Antibody variants against a Planctomycetota anti-sigma factor antagonist

The target was an anti-sigma factor antagonist from Planctomycetota, or possibly one domain of it.

Target sequence: MQKRRVKMAGLKIRMKKLGDGAVLLVVSGYLDAHTFEEMEKVMERLFDANIYKIIVDMSQLSYISSAGAGVFISKVGQATENGGNIVFLRPSEPVMEVFDLLGLTQIFPIVYSEKEALAQFGLAP

Starting antibody Fv: VH: QITLKESGPTLVKPTQTLTLTCTFSGFSLDTYLYLVSWIRQPPGKALEWLASIFWSDFKVYNPSLKSRLTVTKDTSKNQVVLTMTNMDPVDTATYYCARRGLDEPFYWGQGTLVTVSS VL: DIQMTQSPSSLSTSVGDRVTITCRASQDRKYLLAWYQQKPGKAPKLLIYDATKLQSGVASRFSGSGSGTDFTFTISSLQPEDVATYFCQQFNLLSMTFGQGTKLEIK

Predicted complex (target, then binder):
């Protein structure tokens, strides 16, 4: 029986509802051209449920490409037009370098505690 | 095979509004993970980026020209349109549209020369 | 705003010679830099992307090197058909800027 090795080319997304139309997404693995649809589908489902306040916990995210970053750029307009935002929580140093190079730090709040992330939406811990 | 073709007037008078259309073949604007950019090149000078539009309709403009530029997308016609107001002779240039997937290099149209002269 | 400084502005050399053109970015770009060839009346042709990667169908005499802020484009042995203007381009998702170009001529 041949063991299958799960390459870290996959994306895993866990969701925690926070109330007041807010959610925490905990993402791990790789966000790139091969995995972007999983993130996009999750965000579209949140928008269909009128959830526009999104915290993306990136503490376990190993890699992000321009295609992965593009998903958040493609969705931020809809979130902000509906009174929400997309907030990045605890990106690693390497992920932050990609964000800087691609210009995401110019339009997305980046925070390093859940308390700070909740404060972006006027929510209490 | 993806092809891009710029179309619009080749001569514009000062103060008039320029409208350019980029038409795509072999690629549908009703897809994901791309952006389309407009770039111009005055004769003998460097290329200058004007604006970009993403598949989601998110738009980005060159800050020095933002007040004069509008970029829109019509997926039913498979077209991207650039509008630039208050044209001046210094705006004489070849105008290009270009498209890339977000992890891919740019494909360029052949360009169209626009002369701004009275 | 990211500025690209390219040198030299023009270069005249002989067939078979090694050609080197440089670009310097005002900010760290890591590998996010491309090199183009442009002949008169034509659209730019991509030669190198991500600083070092050769585009499909491009001759192997073209190469790119460098990272961060300093980038180099090389033609290992100049051919007559390489007479053109060459320029670098940086890209992020919110903007792009181009080098001023290097006109390459054969003596």
């Amino acid at each position: 029986m041949q063991k299958r090795r799960v390459k870290m080319a996959g994306l895993k997304i866990r969701m925690k509802k926070l109330g007041d139309g807010a959610v925490l997404l905990v993402v791990s693995g790789y966000l790139d051209a091969h995995t972007f649809e999983e993130m996009e589908k999750v965000m579209e489902r949140l928008f269909d449920a009128n959830i526009y306040k999104i915290i993306v916990d990136m503490s376990q995210l190993s890699y992000i490409s321009s295609a992965g970053a593009g998903v958040f750029i493609s969705k931020v307009g809809q979130a902000t037009e509906n009174g929400g935002n997309i907030v990045f929580l605890r990106p690693s140093e390497p992920v932050m370098e990609v964000f800087d190079l691609l210009g995401l730090t110019q339009i997305f709040p980046i925070v390093y505690s859940e308390k700070e992330a909740l404060a972006q939406f006027g929510l209490a811990p | 095979q993806i092809t891009l073709k710029e179309s619009g007037p080749t001569l514009v008078k000062p103060t008039q509004t320029l409208t350019l259309t980029c038409t795509f073949s072999g690629f549908s604007l009703d897809t994901y993970l791309y952006l389309v950019s407009w770039i111009r090149q005055p004769p003998g000078k460097a290329l200058e980026w004007l604006a970009s539009i993403f598949w989601s309709d998110f738009k980005v403009y060159n800050p020095s020209l933002k007040s004069r530029l509008t970029v829109t997308k019509d997926t039913s016609k498979n077209q991207v349109v650039l509008t630039m107001t208050n044209m001046d002779p210094v705006d004489t240039a070849t105008y290009y549209c270009a498209r890339r997937g977000l992890d891919e290099p740019f494909y360029w149209g052949q360009g169209t020369l626009v002369t701004v002269s009275s | 705003d990211i500025q690209m400084t390219q040198s030299p502005s023009s270069l005249s050399t002989s067939v078979g010679d090694r050609v080197t053109i440089t670009c310097r970015a005002s900010q760290d770009r890591k590998y996010l830099l491309a090199w183009y060839q442009q002949k008169p009346g034509k659209a730019p042709k991509l030669l190198i992307y991500d600083a070092t990667k050769l585009q499909s169908g491009v001759a192997s005499r073209f190469s790119g090197s460098g990272s961060g802020t300093d980038f180099t484009f090389t033609i290992s042995s100049l051919q007559p058909e390489d007479v053109a203007t060459y320029f670098c381009q940086q890209f992020n998702l919110l903007s792009m800027t181009f080098g001023q170009g290097t006109k390459l001529e054969i003596k």

The site was a mostly helical surface around target Phe36, Ser66 to Ser74, and Glu97 to Gln106. Residues are numbered sequentially along each chain, not by an antibody scheme. All structures and outcomes here were computed, not measured. Each variant was compared with the template, the best design up to that point.

1. Heavy-chain Asp103Lys replaced a CDR-H3 aspartate that hydrogen-bonded to target Ser66. Predicted binding was sharply reduced. The variant could not be placed reliably on the target, but a long, positive lysine was probably a poor substitute for a short hydrogen-bond acceptor.

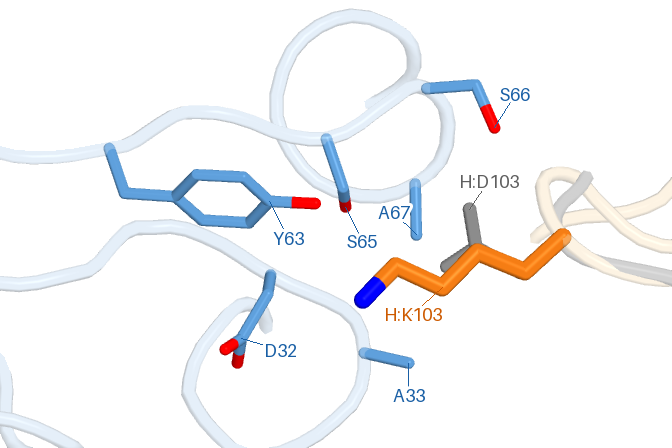
Heavy-chain Asp103Lys is overlaid on the template's pose near target Ser65, Ser66 and Ala67, with the old side chain gray, the new one orange and target residues blue. Each close-up shows one of several predicted models, with close polar atoms joined by dashes; some don't hold up in repeat predictions, and the text doesn't count them.

2. Heavy-chain Leu33Asp changed a CDR-H1 leucine that rested against target Phe36 and Ala67. The calculation strongly disfavored it. No dependable pose emerged, plausibly because burying a carboxylate against nonpolar groups is costly.

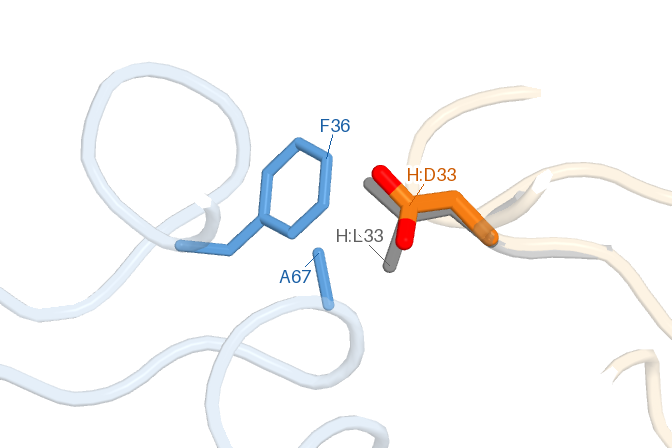
Heavy-chain Leu33Asp is overlaid on the template's pose beside target Phe36 and Ala67.

3. Heavy-chain Leu33Gly removed the same side chain from target Phe36 and Ala67. This brought a large predicted gain, and the variant became the template. Glycine made no consistent contact, but neighboring heavy-chain Tyr32 now lay against target Phe36 and Gly70 and hydrogen-bonded to the Ala67 backbone. The extra room or backbone freedom probably let the tyrosine settle in.

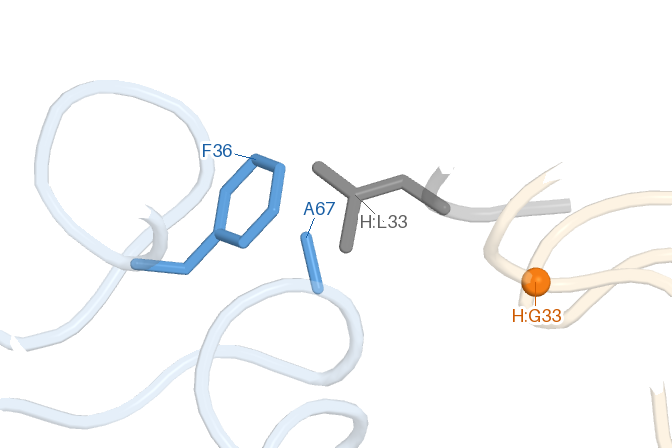
Heavy-chain Leu33Gly is shown with target Phe36 and Ala67.

4. Heavy-chain Phe58Leu shrank a CDR-H2 residue that touched target Ile73, Val76 and Ile107. Predicted binding was essentially unchanged, and phenylalanine stayed. Leucine only grazed Ile73, suggesting that the ring's wider contacts added little in this pose.

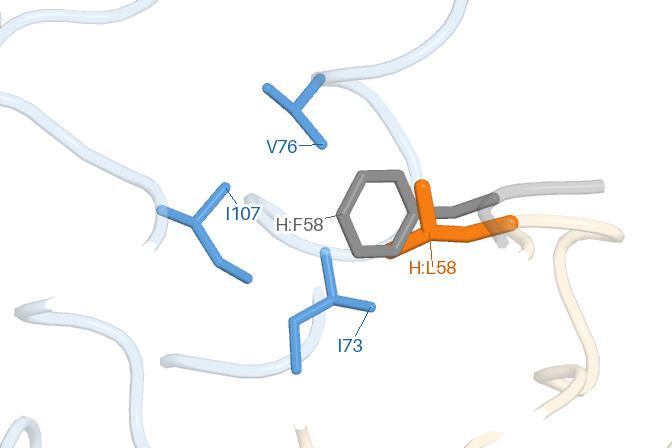
Heavy-chain Phe58Leu is shown with target Ile73, Val76 and Ile107.

5. Heavy-chain Trp55Arg replaced the CDR-H2 indole covering target Gly70, Ile73 and Ser74. The variant was expected to be a much weaker binder. Its pose was uncertain, but a flexible, charged arginine likely could not cover this stretch of helix as a broad ring did.

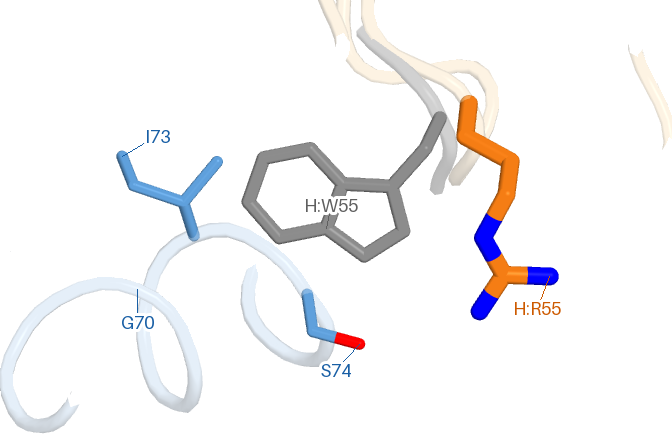
Heavy-chain Trp55Arg is overlaid on the template's pose near target Gly70, Ile73 and Ser74.

6. Light-chain Arg29Val altered a CDR-L1 arginine that, in this template, only brushed target Asp100. The calculation showed no clear preference, so the template stood. Valine made no lasting contact, and there had apparently been little to lose.

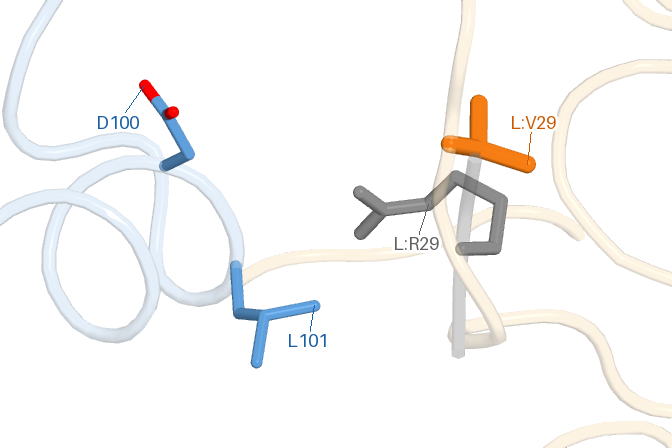
Light-chain Arg29Val is shown with target Asp100 and Leu101.

7. Heavy-chain Trp55Tyr put a smaller aromatic in place of the indole on target Gly70, Ile73 and Ser74. It was predicted to diminish binding. Tyrosine hydrogen-bonded to the Gly70 backbone and still touched Ser74, but no longer lay against Ile73. The new bond seemingly did not repay the lost packing.

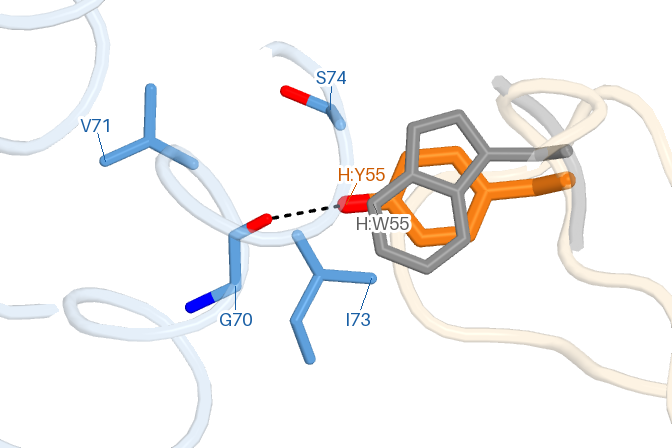
Heavy-chain Trp55Tyr is shown with target Gly70, Val71, Ile73 and Ser74.

8. Light-chain Arg29Glu reversed the charge of the residue skimming target Asp100. Predicted binding stayed about the same, and arginine was retained. Glutamate also barely reached Asp100, while light-chain Tyr31 gained a hydrogen bond to target Gln106. With positive, nonpolar and negative residues faring alike, light-chain position 29 appeared peripheral in this template.

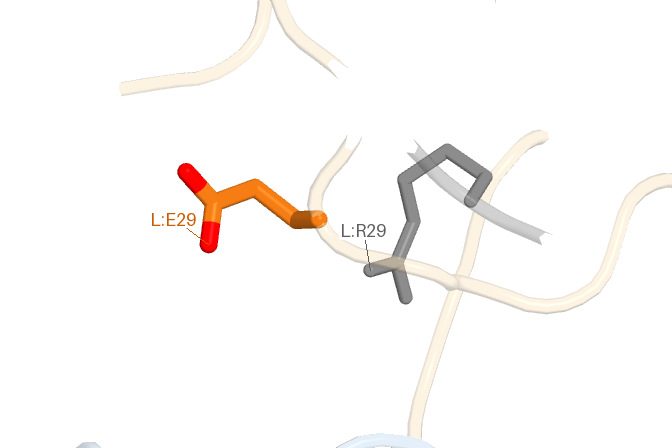
Light-chain Arg29Glu is shown with the template overlaid on the variant's pose and no target residue near enough to draw.

9. Heavy-chain Tyr32Lys replaced the ring that contacted target Phe36, Gly70 and Val71 and hydrogen-bonded to the Ala67 and Val71 backbones. Predicted binding improved, making this the template. Lysine lay along target Phe36, Glu37 and Glu40 and formed salt bridges with Glu40 and Glu44. The pose shifted: heavy-chain Trp55 left target Gly70 for Phe36 and Glu40, hydrogen-bonding to the latter, while heavy-chain Phe58 lost target Ile107 and light-chain Asn92 lost target Gly103. Engaging the acidic helix probably outweighed those losses.

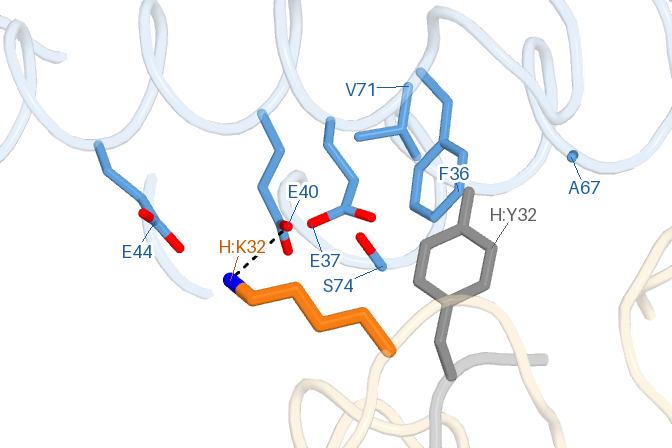
Heavy-chain Tyr32Lys is shown with target Phe36, Glu37, Glu40, Glu44, Ala67 and Val71.

10. Heavy-chain Phe58Tyr added a hydroxyl to the ring now resting on target Ile73, Ser74 and Val76. The calculation favored it, and it was carried forward. Tyrosine kept those contacts and also reached target Gly77. It made no hydrogen bond to the target, so fuller coverage of the helix was the likelier explanation.

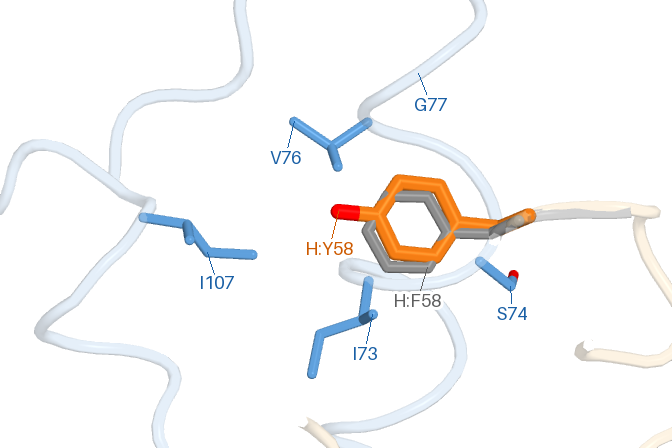
Heavy-chain Phe58Tyr is shown with target Ile73, Ser74, Val76 and Gly77.

11. Heavy-chain Lys32Tyr put tyrosine back in place of the lysine paired with target Glu40 and Glu44. The result was a predicted loss, so lysine stayed. Tyrosine regained its hydrogen bonds to the target Ala67 and Val71 backbones, but the salt bridges disappeared, as did the bond from heavy-chain Trp55 to target Glu40. This again pointed to the value of the acidic patch.

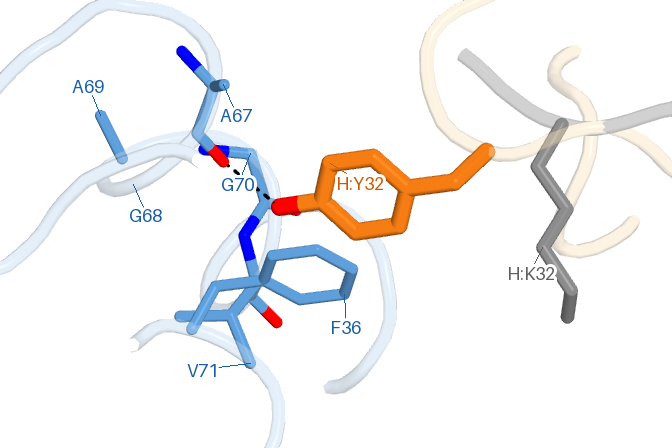
Heavy-chain Lys32Tyr is shown near target Phe36, Ala67, Gly70 and Val71, with the template overlaid on the variant's pose.

12. Light-chain Tyr31Ile changed a CDR-L1 residue with no consistent target contact. Predicted binding was greatly reduced. Isoleucine grazed target Leu101, light-chain Arg29 lost a hydrogen bond to the Leu101 backbone, and light-chain Leu93 left target Ala69, while CDR-H3 traded packing for hydrogen bonds at target Ser66. These scattered changes did not clearly explain so large an effect; the tyrosine may have supported the loop's shape.

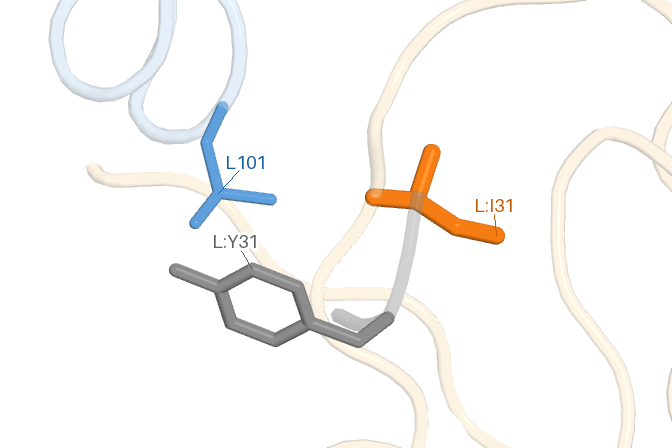
Light-chain Tyr31Ile is shown near target Leu101, with the template overlaid on the variant's pose.

13. Light-chain Leu94Val shortened a CDR-L3 side chain nestled among target Ile73, Gly103, Gln106 and Ile107. A large predicted loss followed. Valine reached only Gly103 and Ile107, and heavy-chain Asp103 lost its hydrogen bonds to target Ser65 and Ser66. Leucine's length probably helped seat the antibody as a whole.

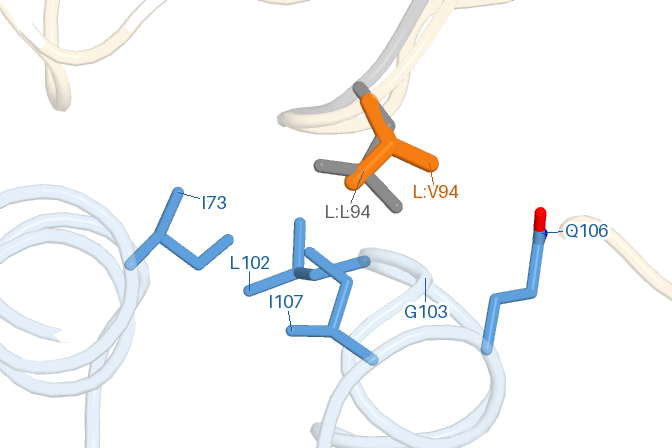
Light-chain Leu94Val is shown with target Ile73, Gly103, Gln106 and Ile107.

14. Heavy-chain Phe54Met exchanged a CDR-H2 ring on target Ile73 and Ser74 for a flexible chain. It was strongly disfavored by the calculation. Methionine kept only Ile73, heavy-chain Tyr58 lost target Ser74 and Val76, and heavy-chain Trp55 lost its packing against target Glu40. The rigid ring may have braced its aromatic neighbors.

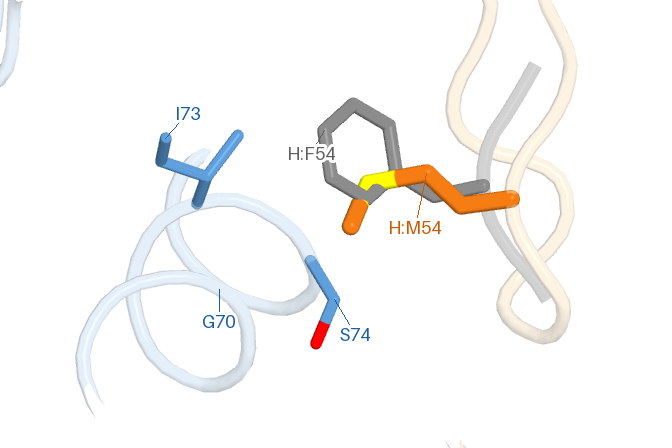
Heavy-chain Phe54Met is shown with target Gly70, Ile73 and Ser74.

15. Heavy-chain Asp103Val replaced the aspartate that now touched target Ala67 and hydrogen-bonded to Ser65 and the Ser66 and Ala67 backbones. The mutation was predicted to diminish binding severely. Valine only skimmed target Ala33 and Ser66. Aspartate likely capped the exposed backbone NH groups at the start of this helix, which neither valine nor lysine could do.

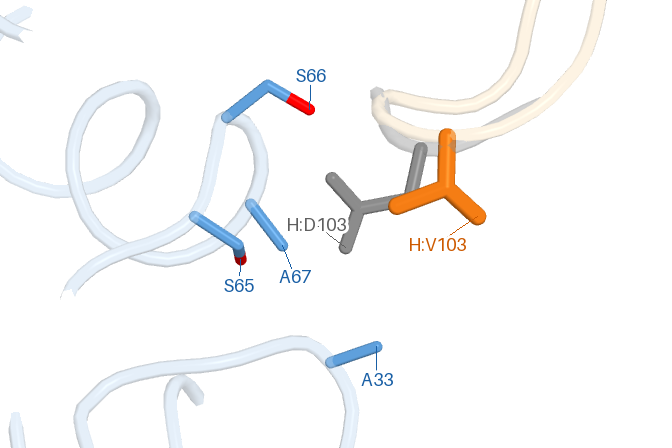
Heavy-chain Asp103Val is shown with target Ala33, Ser65, Ser66 and Ala67.

The best design overall was variant 10, which carried heavy-chain Tyr32Lys, Leu33Gly and Phe58Tyr. Its interface was modelled with confidence, and it was expected to be a much stronger binder than the start.

Final design: VH: QITLKESGPTLVKPTQTLTLTCTFSGFSLDTKGYLVSWIRQPPGKALEWLASIFWSDYKVYNPSLKSRLTVTKDTSKNQVVLTMTNMDPVDTATYYCARRGLDEPFYWGQGTLVTVSS VL: DIQMTQSPSSLSTSVGDRVTITCRASQDRKYLLAWYQQKPGKAPKLLIYDATKLQSGVASRFSGSGSGTDFTFTISSLQPEDVATYFCQQFNLLSMTFGQGTKLEIK

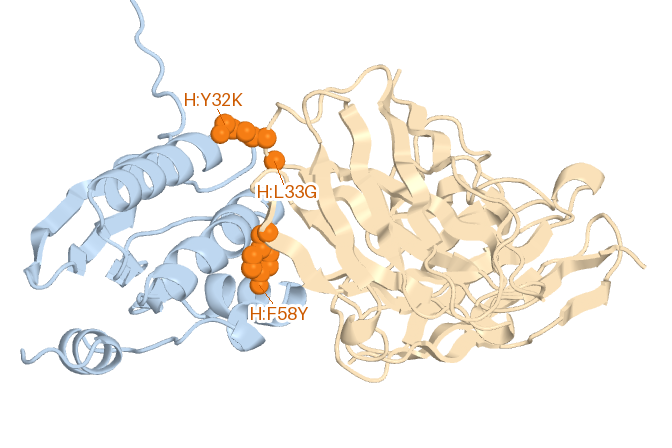
The final complex is shown with the target pale blue, the antibody pale orange and the side chains that differ from the start as orange spheres.

Against this target, the predictions favor aromatic cover for the helix around target Ile73 and Ser74, supplied by heavy-chain Phe54, Trp55 and Tyr58. They also favor well-placed charges beside it: heavy-chain Lys32 for target Glu40 and Glu44, and heavy-chain Asp103 for target Ser65 to Ala67. Glycine was the best residue tried at heavy-chain position 33. Light-chain Leu93 and Leu94 met the nonpolar surface around target Ile73, Leu102 and Ile107, and the predictions favor keeping leucine's full reach at 94, along with light-chain Tyr31 despite its lack of steady contact. Light-chain position 29 was tolerant, though it was varied only before the pose shifted. The predictions argue against aspartate at heavy-chain 33, lysine or valine at heavy-chain 103, and smaller or more flexible substitutes for the rings at heavy-chain 54 and 55.